The target is a Mycobacteriales protein annotated as a twin-arginine translocation pathway signal, and the sequence used may be a single domain of it. The binding site spans helices and neighbouring strands, with an aromatic and aliphatic surface bordered by polar and acidic side chains. The binder is a nanobody, and both chains are numbered sequentially rather than by an antibody scheme. Every structure and binding effect described here comes from computation, not measurement.

Target sequence: MAAAGTAYATVYRDDVATSAESAHDVVAAADDGTVALLSYSPKSLDADLAKGQSHLTGQFLTYYKEFTTKVVKPAATENNVETKAQVIRSAVSRLSADDAQVLSFVNQSTTSKTKPEPELTSSSVKISLQRVNGEWLISSFDPV

Starting nanobody: EVQLVESGGGLVQAGGSLRLSCVASGITLGLSGVAWYRQPPGNERDWVATIFLLEPFYADSVKGRFTVSRDNAKNTLYLQMNSLEPEDTATYYCWDGFNEIWGQGTLVTVSS

A model of the two together, with the target as the first chain:
């Protein structure tokens, strides 16, 4: 009786803690992070990349810092690359207390020196998140 | 275990084309760090092309001639190389920067 009630309360409270409120927070973090990662312009490039960085954790954060410094900044500046992203829809595909995955459908509009007309693209991505000090941060960004 | 395997290299005349493939096993190729590098004989490994967060990027030396792409269903990264020049002669490597894994390389030789 008591042992069964304790196990139920523990399992049930974990399920509730990972329920609609957590799912809403995870989706918001994934959406905000996705827009930040996939949006930048030459005029505000440093700020845009720093904003993207602020959404990341783990090895992905380390890789993002290195790659944006060595490749993205020079290329975007030289070719006037501007891209803006919008999350069309997203849904949690896995949720635990400290880990989550979100599937997102994303539109991007990109222009550059050689293609001044906006090029529109759509992508499906799987976003992995980790909870770090109460905050959901993106740990990987993968195609679907 | 976990590995990246390149293929498609070979001997080609200047002006010709080749398509390289890199198949990943044991991991899923991520959007955050898949790239092609090349090592010319007797030289250091040079960056060629990357897909970073859905966007392709190219070294100036290959821009307009090479195209990087991916097939997620086949877990494969491609490098289409057109208008090849003798200076493109190198061993081409696939790299996954997130998992910090290199492939074994595939040799491309472009003759005059």
């Amino acid at each position: 009786m008591a042992a069964a009630g304790t196990a139920y309360a523990t399992v049930y409270r974990d399920d509730v803690a990972t329920s609609a409120e957590s799912a809403h927070d995870v989706v918001a973090a994934a959406d905000d992070g996705t827009v930040a990662l996939l949006s930048y312009s030459p005029k505000s490039l440093d700020a845009d990349l720093a904003k993207g960085q602020s959404h990341l954790t783990g090895q992905f954060l380390t890789y993002y810092k290195e790659f944006t410094t060595k490749v993205v900044k020079p290329a975007a500046t030289e070719n006037n690359v501007e891209t803006k992203a919008q999350v069309i829809r997203s849904a949690v595909s896995r949720l635990s207390a400290d880990d989550a995955q979100v599937l997102s459908f994303v539109n991007q509009s990109t222009t550059s020196k050689t293609k001044p007309e906006p090029e529109l693209t759509s992508s499906s991505v799987k976003i992995s998140l980790q909870r770090v000090n109460g905050e959901w941060l993106i740990s990987s960004f993968d195609p679907v | 275990e976990v590995q990246l395997v390149e293929s498609g290299g070979g001997l080609v005349q200047a002006g010709g084309s080749l398509r390289l493939s890199c198949v990943a096993s044991g991991i899923t190729l991520g959007l955050s760090g898949v790239a092609w590098y090349r090592q010319p004989p007797g030289n250091e490994r040079d960056w060629v092309a990357t897909i970073f967060l859905l966007e392709p990027f190219y070294a100036d030396s290959v821009k307009g001639r090479f195209t990087v792409s991916r097939d997620n269903a086949k877990n494969t990264l491609y490098l289409q190389m057109n208008s090849l020049e003798p200076e493109d002669t190198a061993t081409y490597y696939c790299w996954d920067g997130f998992n910090e894994i290199w492939g074994q390389g595939t040799l491309v030789t472009v003759s005059s």

In the starting model, the binder's CDR2 residues F52 and F57 lie along the target's helical stretch from Y63 to A75. Between them in sequence, L53 and L54 reach target residues including L37, L38 and S123. CDR1 meets the target's F141–P143 strand, and CDR3 sits by its Q59, F60 and Y63. This design is the first baseline, and each variant is built on and compared with the baseline current at the time.

The first variant combines L54→V and F57→Q in CDR2, and predicted binding is weaker. In the baseline, L54 touches target L38 and S123, while F57 covers target V71, V72 and A75. The variant has no reliable pose. Shortening one hydrophobic side chain and making another polar could each cost nonpolar contact, but their effects cannot be separated.

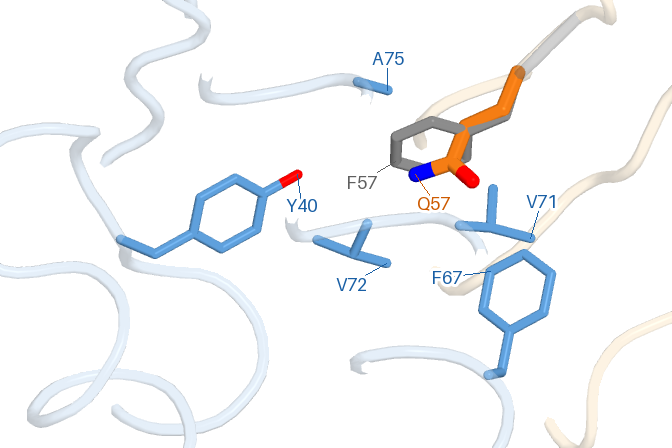
F57→Q near target F67, V71, V72 and A75, with the variant laid onto the earlier design's pose, the old side chain gray, the new one orange and target residues blue. These views use one predicted model apiece and draw its polar contacts as dashes; a bond that most other predictions lack is treated as absent in the text.

Pairing G30→K in CDR1 with L54→P is expected to reduce affinity. G30 only grazes the target's F141–P143 strand, whereas L54 rests against target L38 and S123. Again the model cannot place the binder with confidence. Proline restricts the backbone and lacks leucine's reach, though the lysine may also contribute.

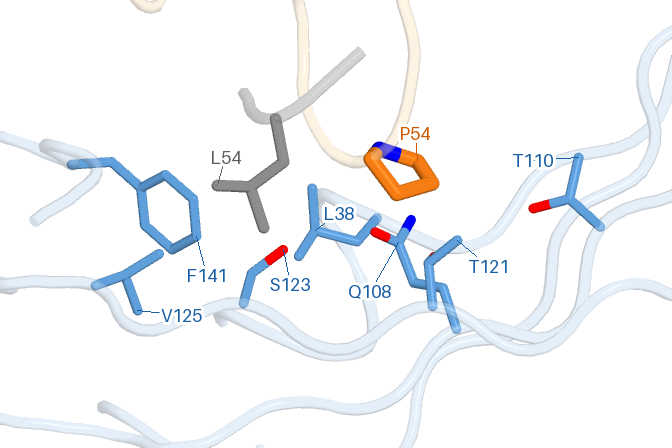
L54→P among target L38, Q108, S123, V125 and F141.

F98→I in CDR3 is predicted to strengthen binding. The phenylalanine lies against target Q59 and F60, while the isoleucine meets F60 and Y63. A smaller aliphatic side chain may fit beside these target rings more easily than another ring does. I98 joins the baseline.

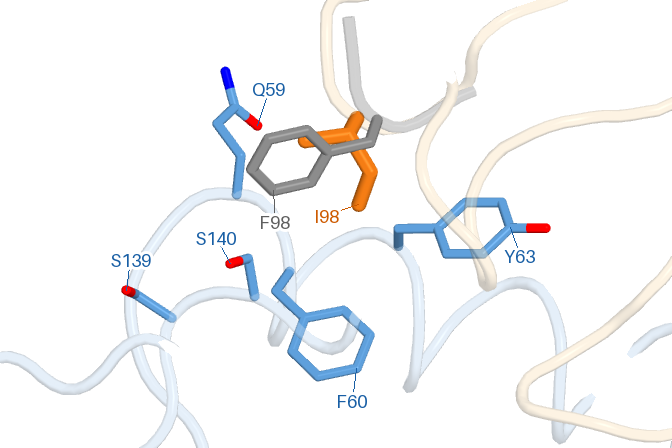
F98→I beside target Q59, F60 and Y63.

With S32→R in CDR1 and L54→A together, predicted binding is much weaker. In the baseline, S32 sits against target F60, and L54 spans target L38, S123 and V125. No dependable pose remains. A long, charged arginine could crowd the aromatic surface, and alanine gives up most of leucine's bulk, so either or both may be responsible.

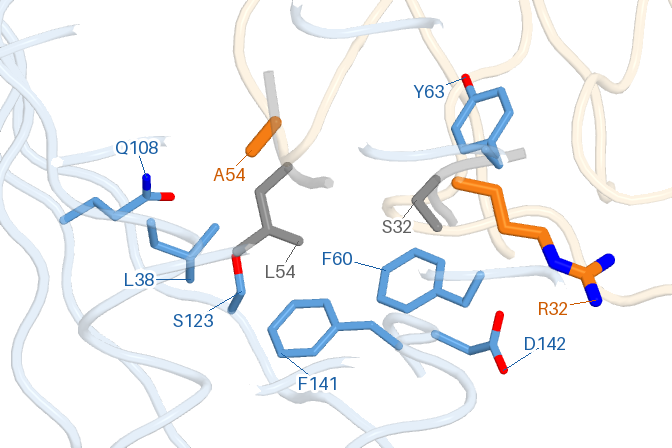
L54→A and S32→R with target L38, F60, Y63, S123 and F141.

For L54→I alone, the predicted effect is negative. Isoleucine keeps the contact with target L38 but loses the strand residues S123 and V125. The two side chains are alike in size and hydrophobicity, which points to shape: branching next to the backbone seems to keep isoleucine from reaching across to the strand.

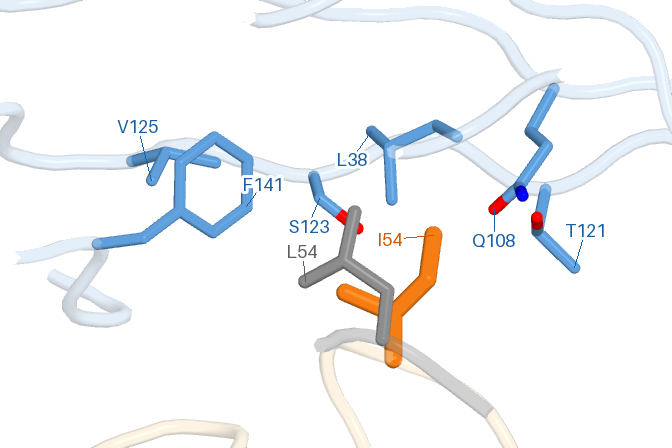
L54→I near target L38, S123 and V125.

I98→M leaves predicted binding essentially unchanged, and the baseline keeps I98. Methionine trades isoleucine's contact with target Y63 for one with Q59, while staying on F60. These are the same partners phenylalanine had, so the earlier gain probably reflects a better-fitting nonaromatic side chain more than the Y63 contact itself.

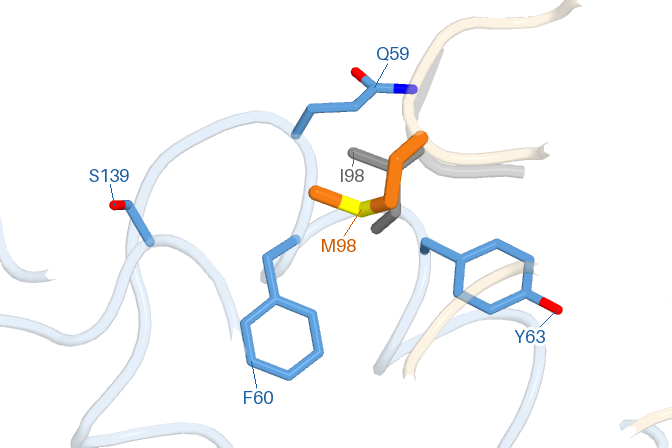
I98→M beside target Q59, F60 and Y63.

F52→I in CDR2 is expected to reduce affinity sharply. The phenylalanine ring nestles among target Y63, Y64, F67, T68 and V72, and with isoleucine the binder's placement becomes uncertain. Hydrophobicity alone appears insufficient here, since this aromatic stretch of helix likely needs a broad, flat partner.

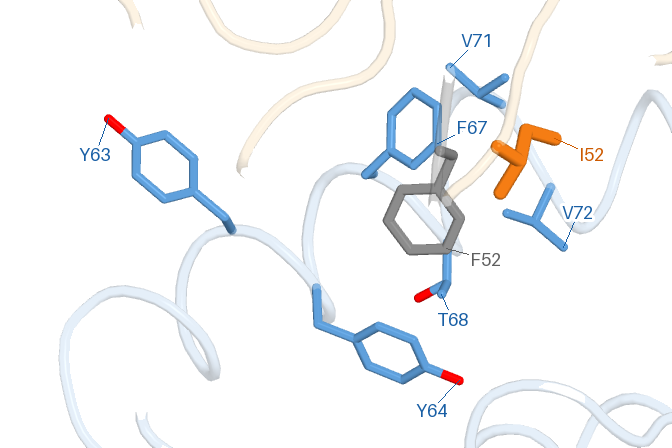
F52→I among target Y63, Y64, F67, T68 and V72.

The next variant carries L31→G in CDR1 and P56→I in CDR2, and predicted binding is stronger. L31 lies along target F141, D142 and P143, whereas G31 makes a backbone hydrogen bond to D142. Binder S32 gains a hydrogen bond to the backbone of target F141, and binder L54 picks up target P143 as framework N72 lets go of it. Neither residue at 56 touches the target steadily. Glycine may let CDR1 settle differently, or replacing proline may relax CDR2, so neither mutation can take the credit alone. Both enter the baseline.

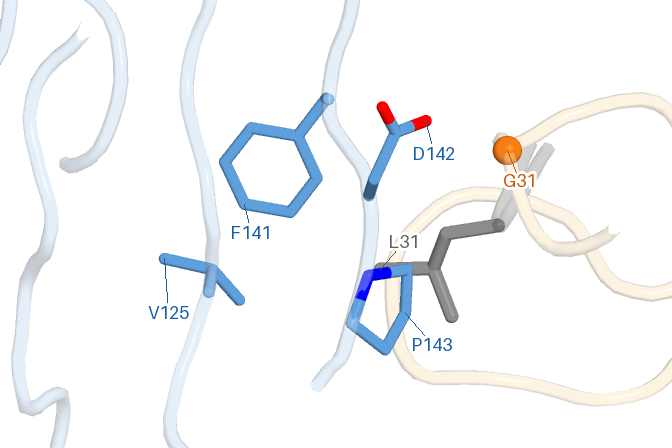
L31→G next to target F141, D142 and P143.

G31→K is predicted to weaken binding. Lysine lies against target D142 and P143 without forming a salt bridge, and the backbone hydrogen bond at 31 disappears, as does the one from binder S32 to target F141. Target F67 also swaps binder F57 for W95. A long side chain here may disturb the loop's fit, even with an opposite charge nearby.

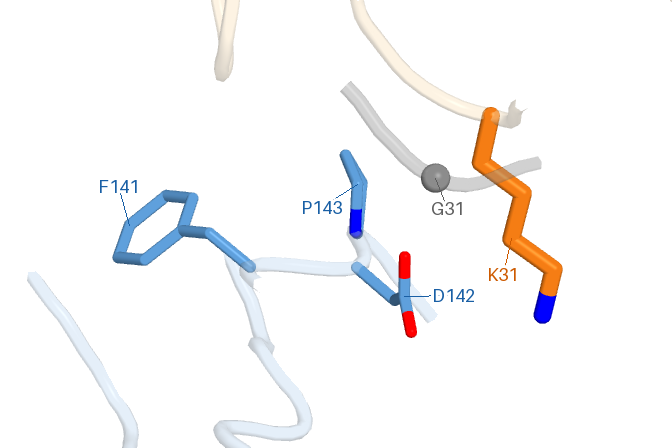
G31→K by target F141, D142 and P143.

L53→F in CDR2 has a strongly negative predicted effect. Leucine occupies a hydrophobic hollow formed by target L37, L38, F60 and F141, and the phenylalanine variant yields no trustworthy pose. The ring is presumably too large or rigid for that space.

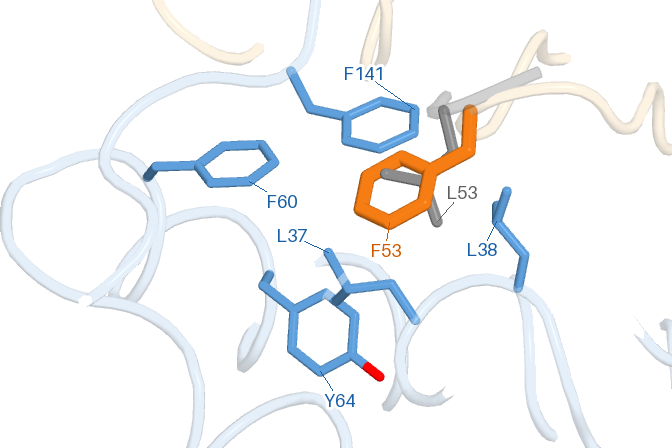
L53→F among target L37, L38, F60, Y64 and F141.

Predicted binding is much weaker with S32→D. Serine's hydrogen bond to the backbone of target F141 is lost, and aspartate only brushes target F60, F141 and D142. Binder L53 also shifts from target L38 to Y64. A carboxylate is probably costly between aromatic rings and close to another acid, which fits a preference for something small and neutral at 32.

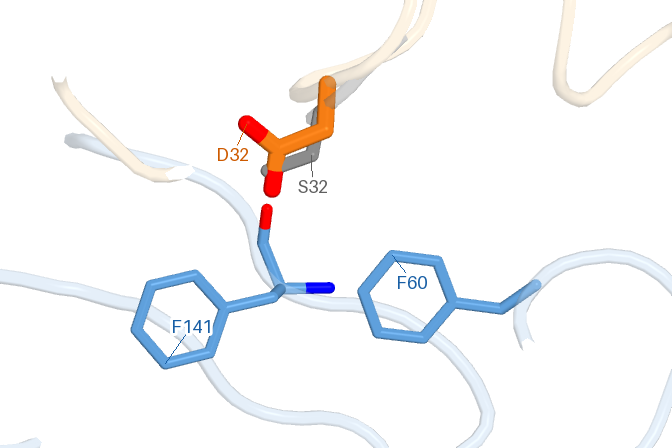
S32→D near target F60 and F141.

L54→Y is predicted to weaken binding greatly. Tyrosine keeps leucine's contacts with target S123, V125, F141 and P143 but loses L38. The hydrogen bond from binder S32 to target F141 goes too, along with the contact between framework W47 and target F67. Isoleucine held only the helix side and tyrosine holds only the strand side, suggesting that leucine's value lies in bridging the two.

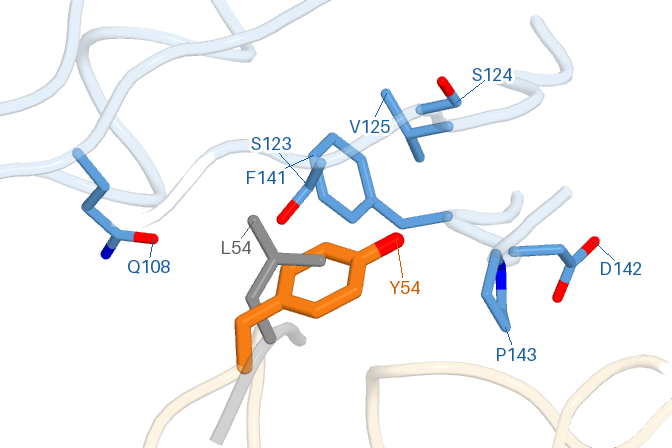
L54→Y against target S123, V125, F141 and P143.

T50→M in CDR2 is expected to reduce affinity. Threonine touches target F67, and methionine extends that contact to V71. Binder S32 comes to rest against target F141, but framework W47 loses target F67. The longer side chain may be competing with its own neighbour for the same surface.

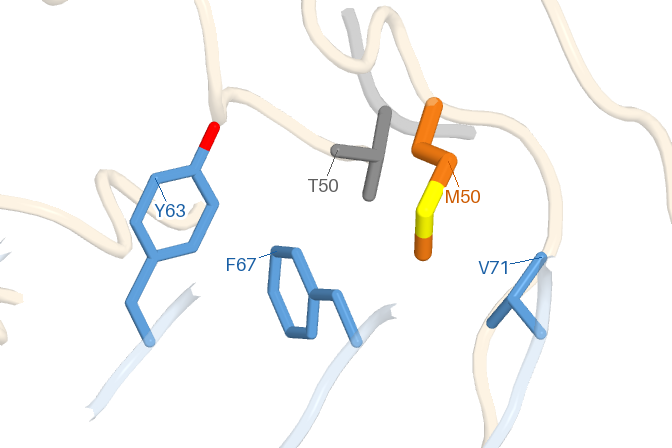
T50→M beside target Y63, F67 and V71.

G30→S in CDR1 is expected to enhance affinity substantially. Like glycine, serine hardly reaches target D142. Elsewhere, binder G97 in CDR3 gains a backbone hydrogen bond to target Q59, while the bond from binder S32 to target F141 is lost. Contacts at position 30 do not explain the gain, which may come indirectly from a changed loop conformation. S30 is carried into the baseline.

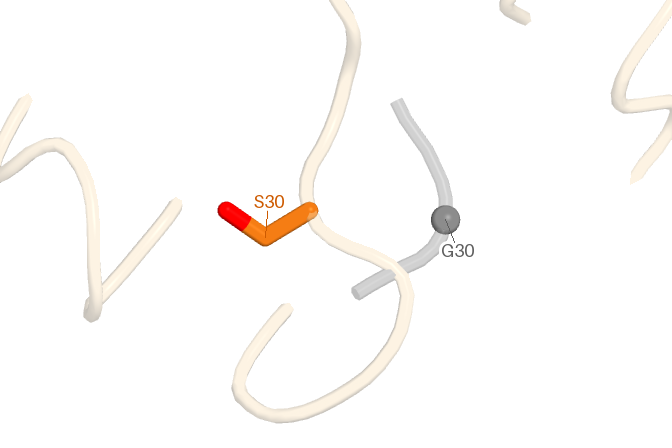
G30→S, with no target residue close enough to be drawn.

With F52→V, predicted binding is far weaker. Valine still meets target Y63, Y64 and F67 but falls short of T68 and V72. New contacts of binder S32 with target F60 and binder L53 with target Y64 do not make up the difference. As with isoleucine, a smaller branched side chain seems unable to cover what the ring covers.

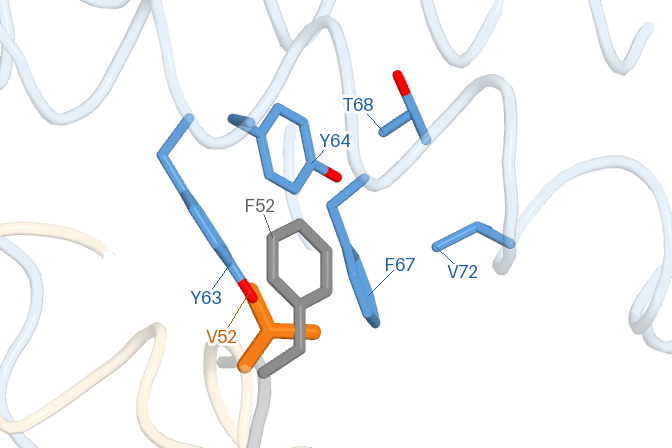
F52→V among target Y63, Y64, F67, T68 and V72.

The predicted effect of S30→D is negative. Where serine makes only glancing contact, aspartate puts a negative charge close to target D142. Binder S32 gains contact with target F60 and recovers its hydrogen bond to F141, and framework R70 forms a salt bridge with target D142. Repulsion between the two aspartates plausibly outweighs these additions.

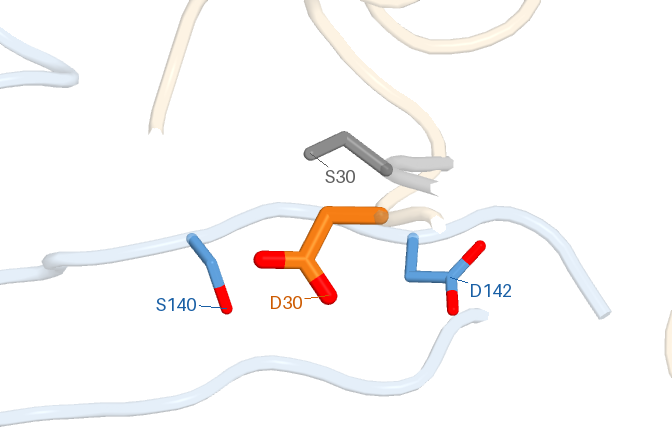
S30→D near target S140 and D142.

I98→Y is predicted to weaken binding severely. Tyrosine touches target Q59 and F60 in place of F60 and Y63. Binder G97 loses its hydrogen bond to target Q59, and binder W47 leaves target F67. In return, binder E55 hydrogen-bonds to target Y40 and binder W95 meets target Y63. Both aromatics tried at 98 trail isoleucine, suggesting that a ring sits awkwardly here and may displace CDR3.

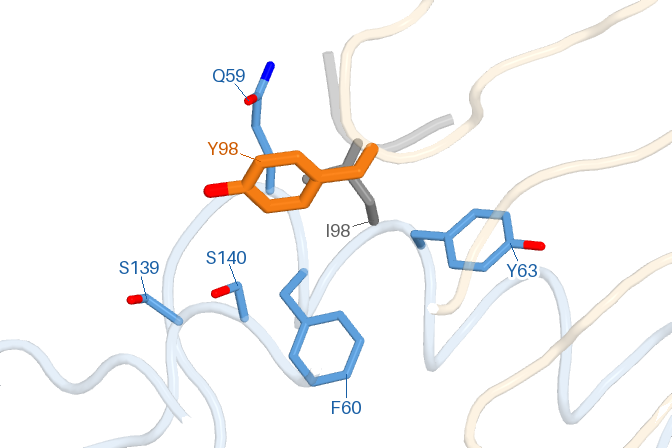
I98→Y beside target Q59, F60 and Y63.

L53→D is expected to cause a large drop in affinity. Leucine fits against target L37, L38 and F141, and with aspartate the model finds no convincing arrangement of the complex. Burying a charge among these nonpolar side chains would mean shedding water with little to compensate. Together with the phenylalanine result, this implies that both size and hydrophobicity matter at 53.

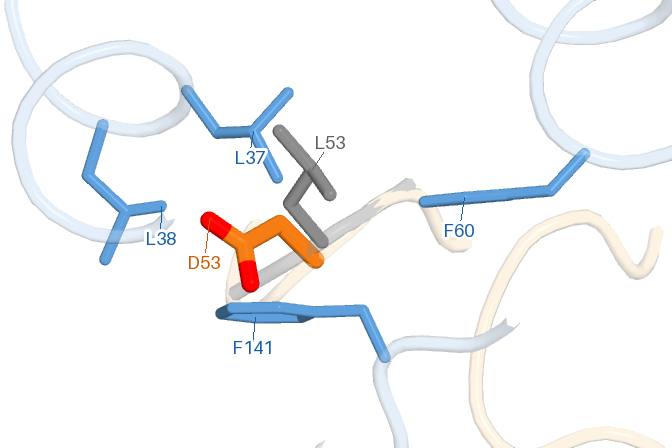
L53→D near target L37, L38, F60 and F141, with the variant laid onto the earlier design's pose.

The best design overall carries G30→S, L31→G, P56→I and F98→I. Its predicted binding is much stronger than that of the starting nanobody, and its interface is modelled with confidence.

Final nanobody: EVQLVESGGGLVQAGGSLRLSCVASGITLSGSGVAWYRQPPGNERDWVATIFLLEIFYADSVKGRFTVSRDNAKNTLYLQMNSLEPEDTATYYCWDGINEIWGQGTLVTVSS

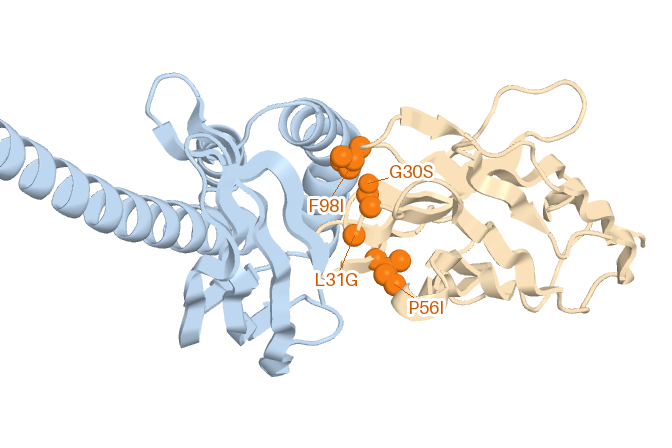
The whole final complex, with the target pale blue, the binder pale orange and side chains that differ from the start shown as orange spheres.

The predictions favor a hydrophobic CDR2 core with closely matched shapes. Binder position 52 wants phenylalanine against the target's Y63–V72 helical surface, position 53 wants leucine against target L37, L38 and F141, and position 54 wants leucine linking target L38 to the strands. Smaller branched residues at 52, a ring or an acid at 53, and isoleucine or tyrosine at 54 all lower predicted affinity. Binder W47, T50 and F57 cover the target's F67–V72 patch, where threonine is preferred to methionine at 50. F57 is never tested alone, so its importance is less certain.

Around that core, the predictions favor an aliphatic side chain at binder position 98, either isoleucine or methionine, beside target F60, and disfavor aromatics there. In CDR1 they favor small, neutral residues: serine at 30, glycine at 31 and serine at 32, although the gain with G31 is not separated from that of I56. Acids at 30 or 32, near target D142, are best avoided, as is lysine at 31. Added contacts or even a salt bridge do not guarantee stronger predicted binding, and the models favor keeping the core's fit intact while adjusting the loops around it.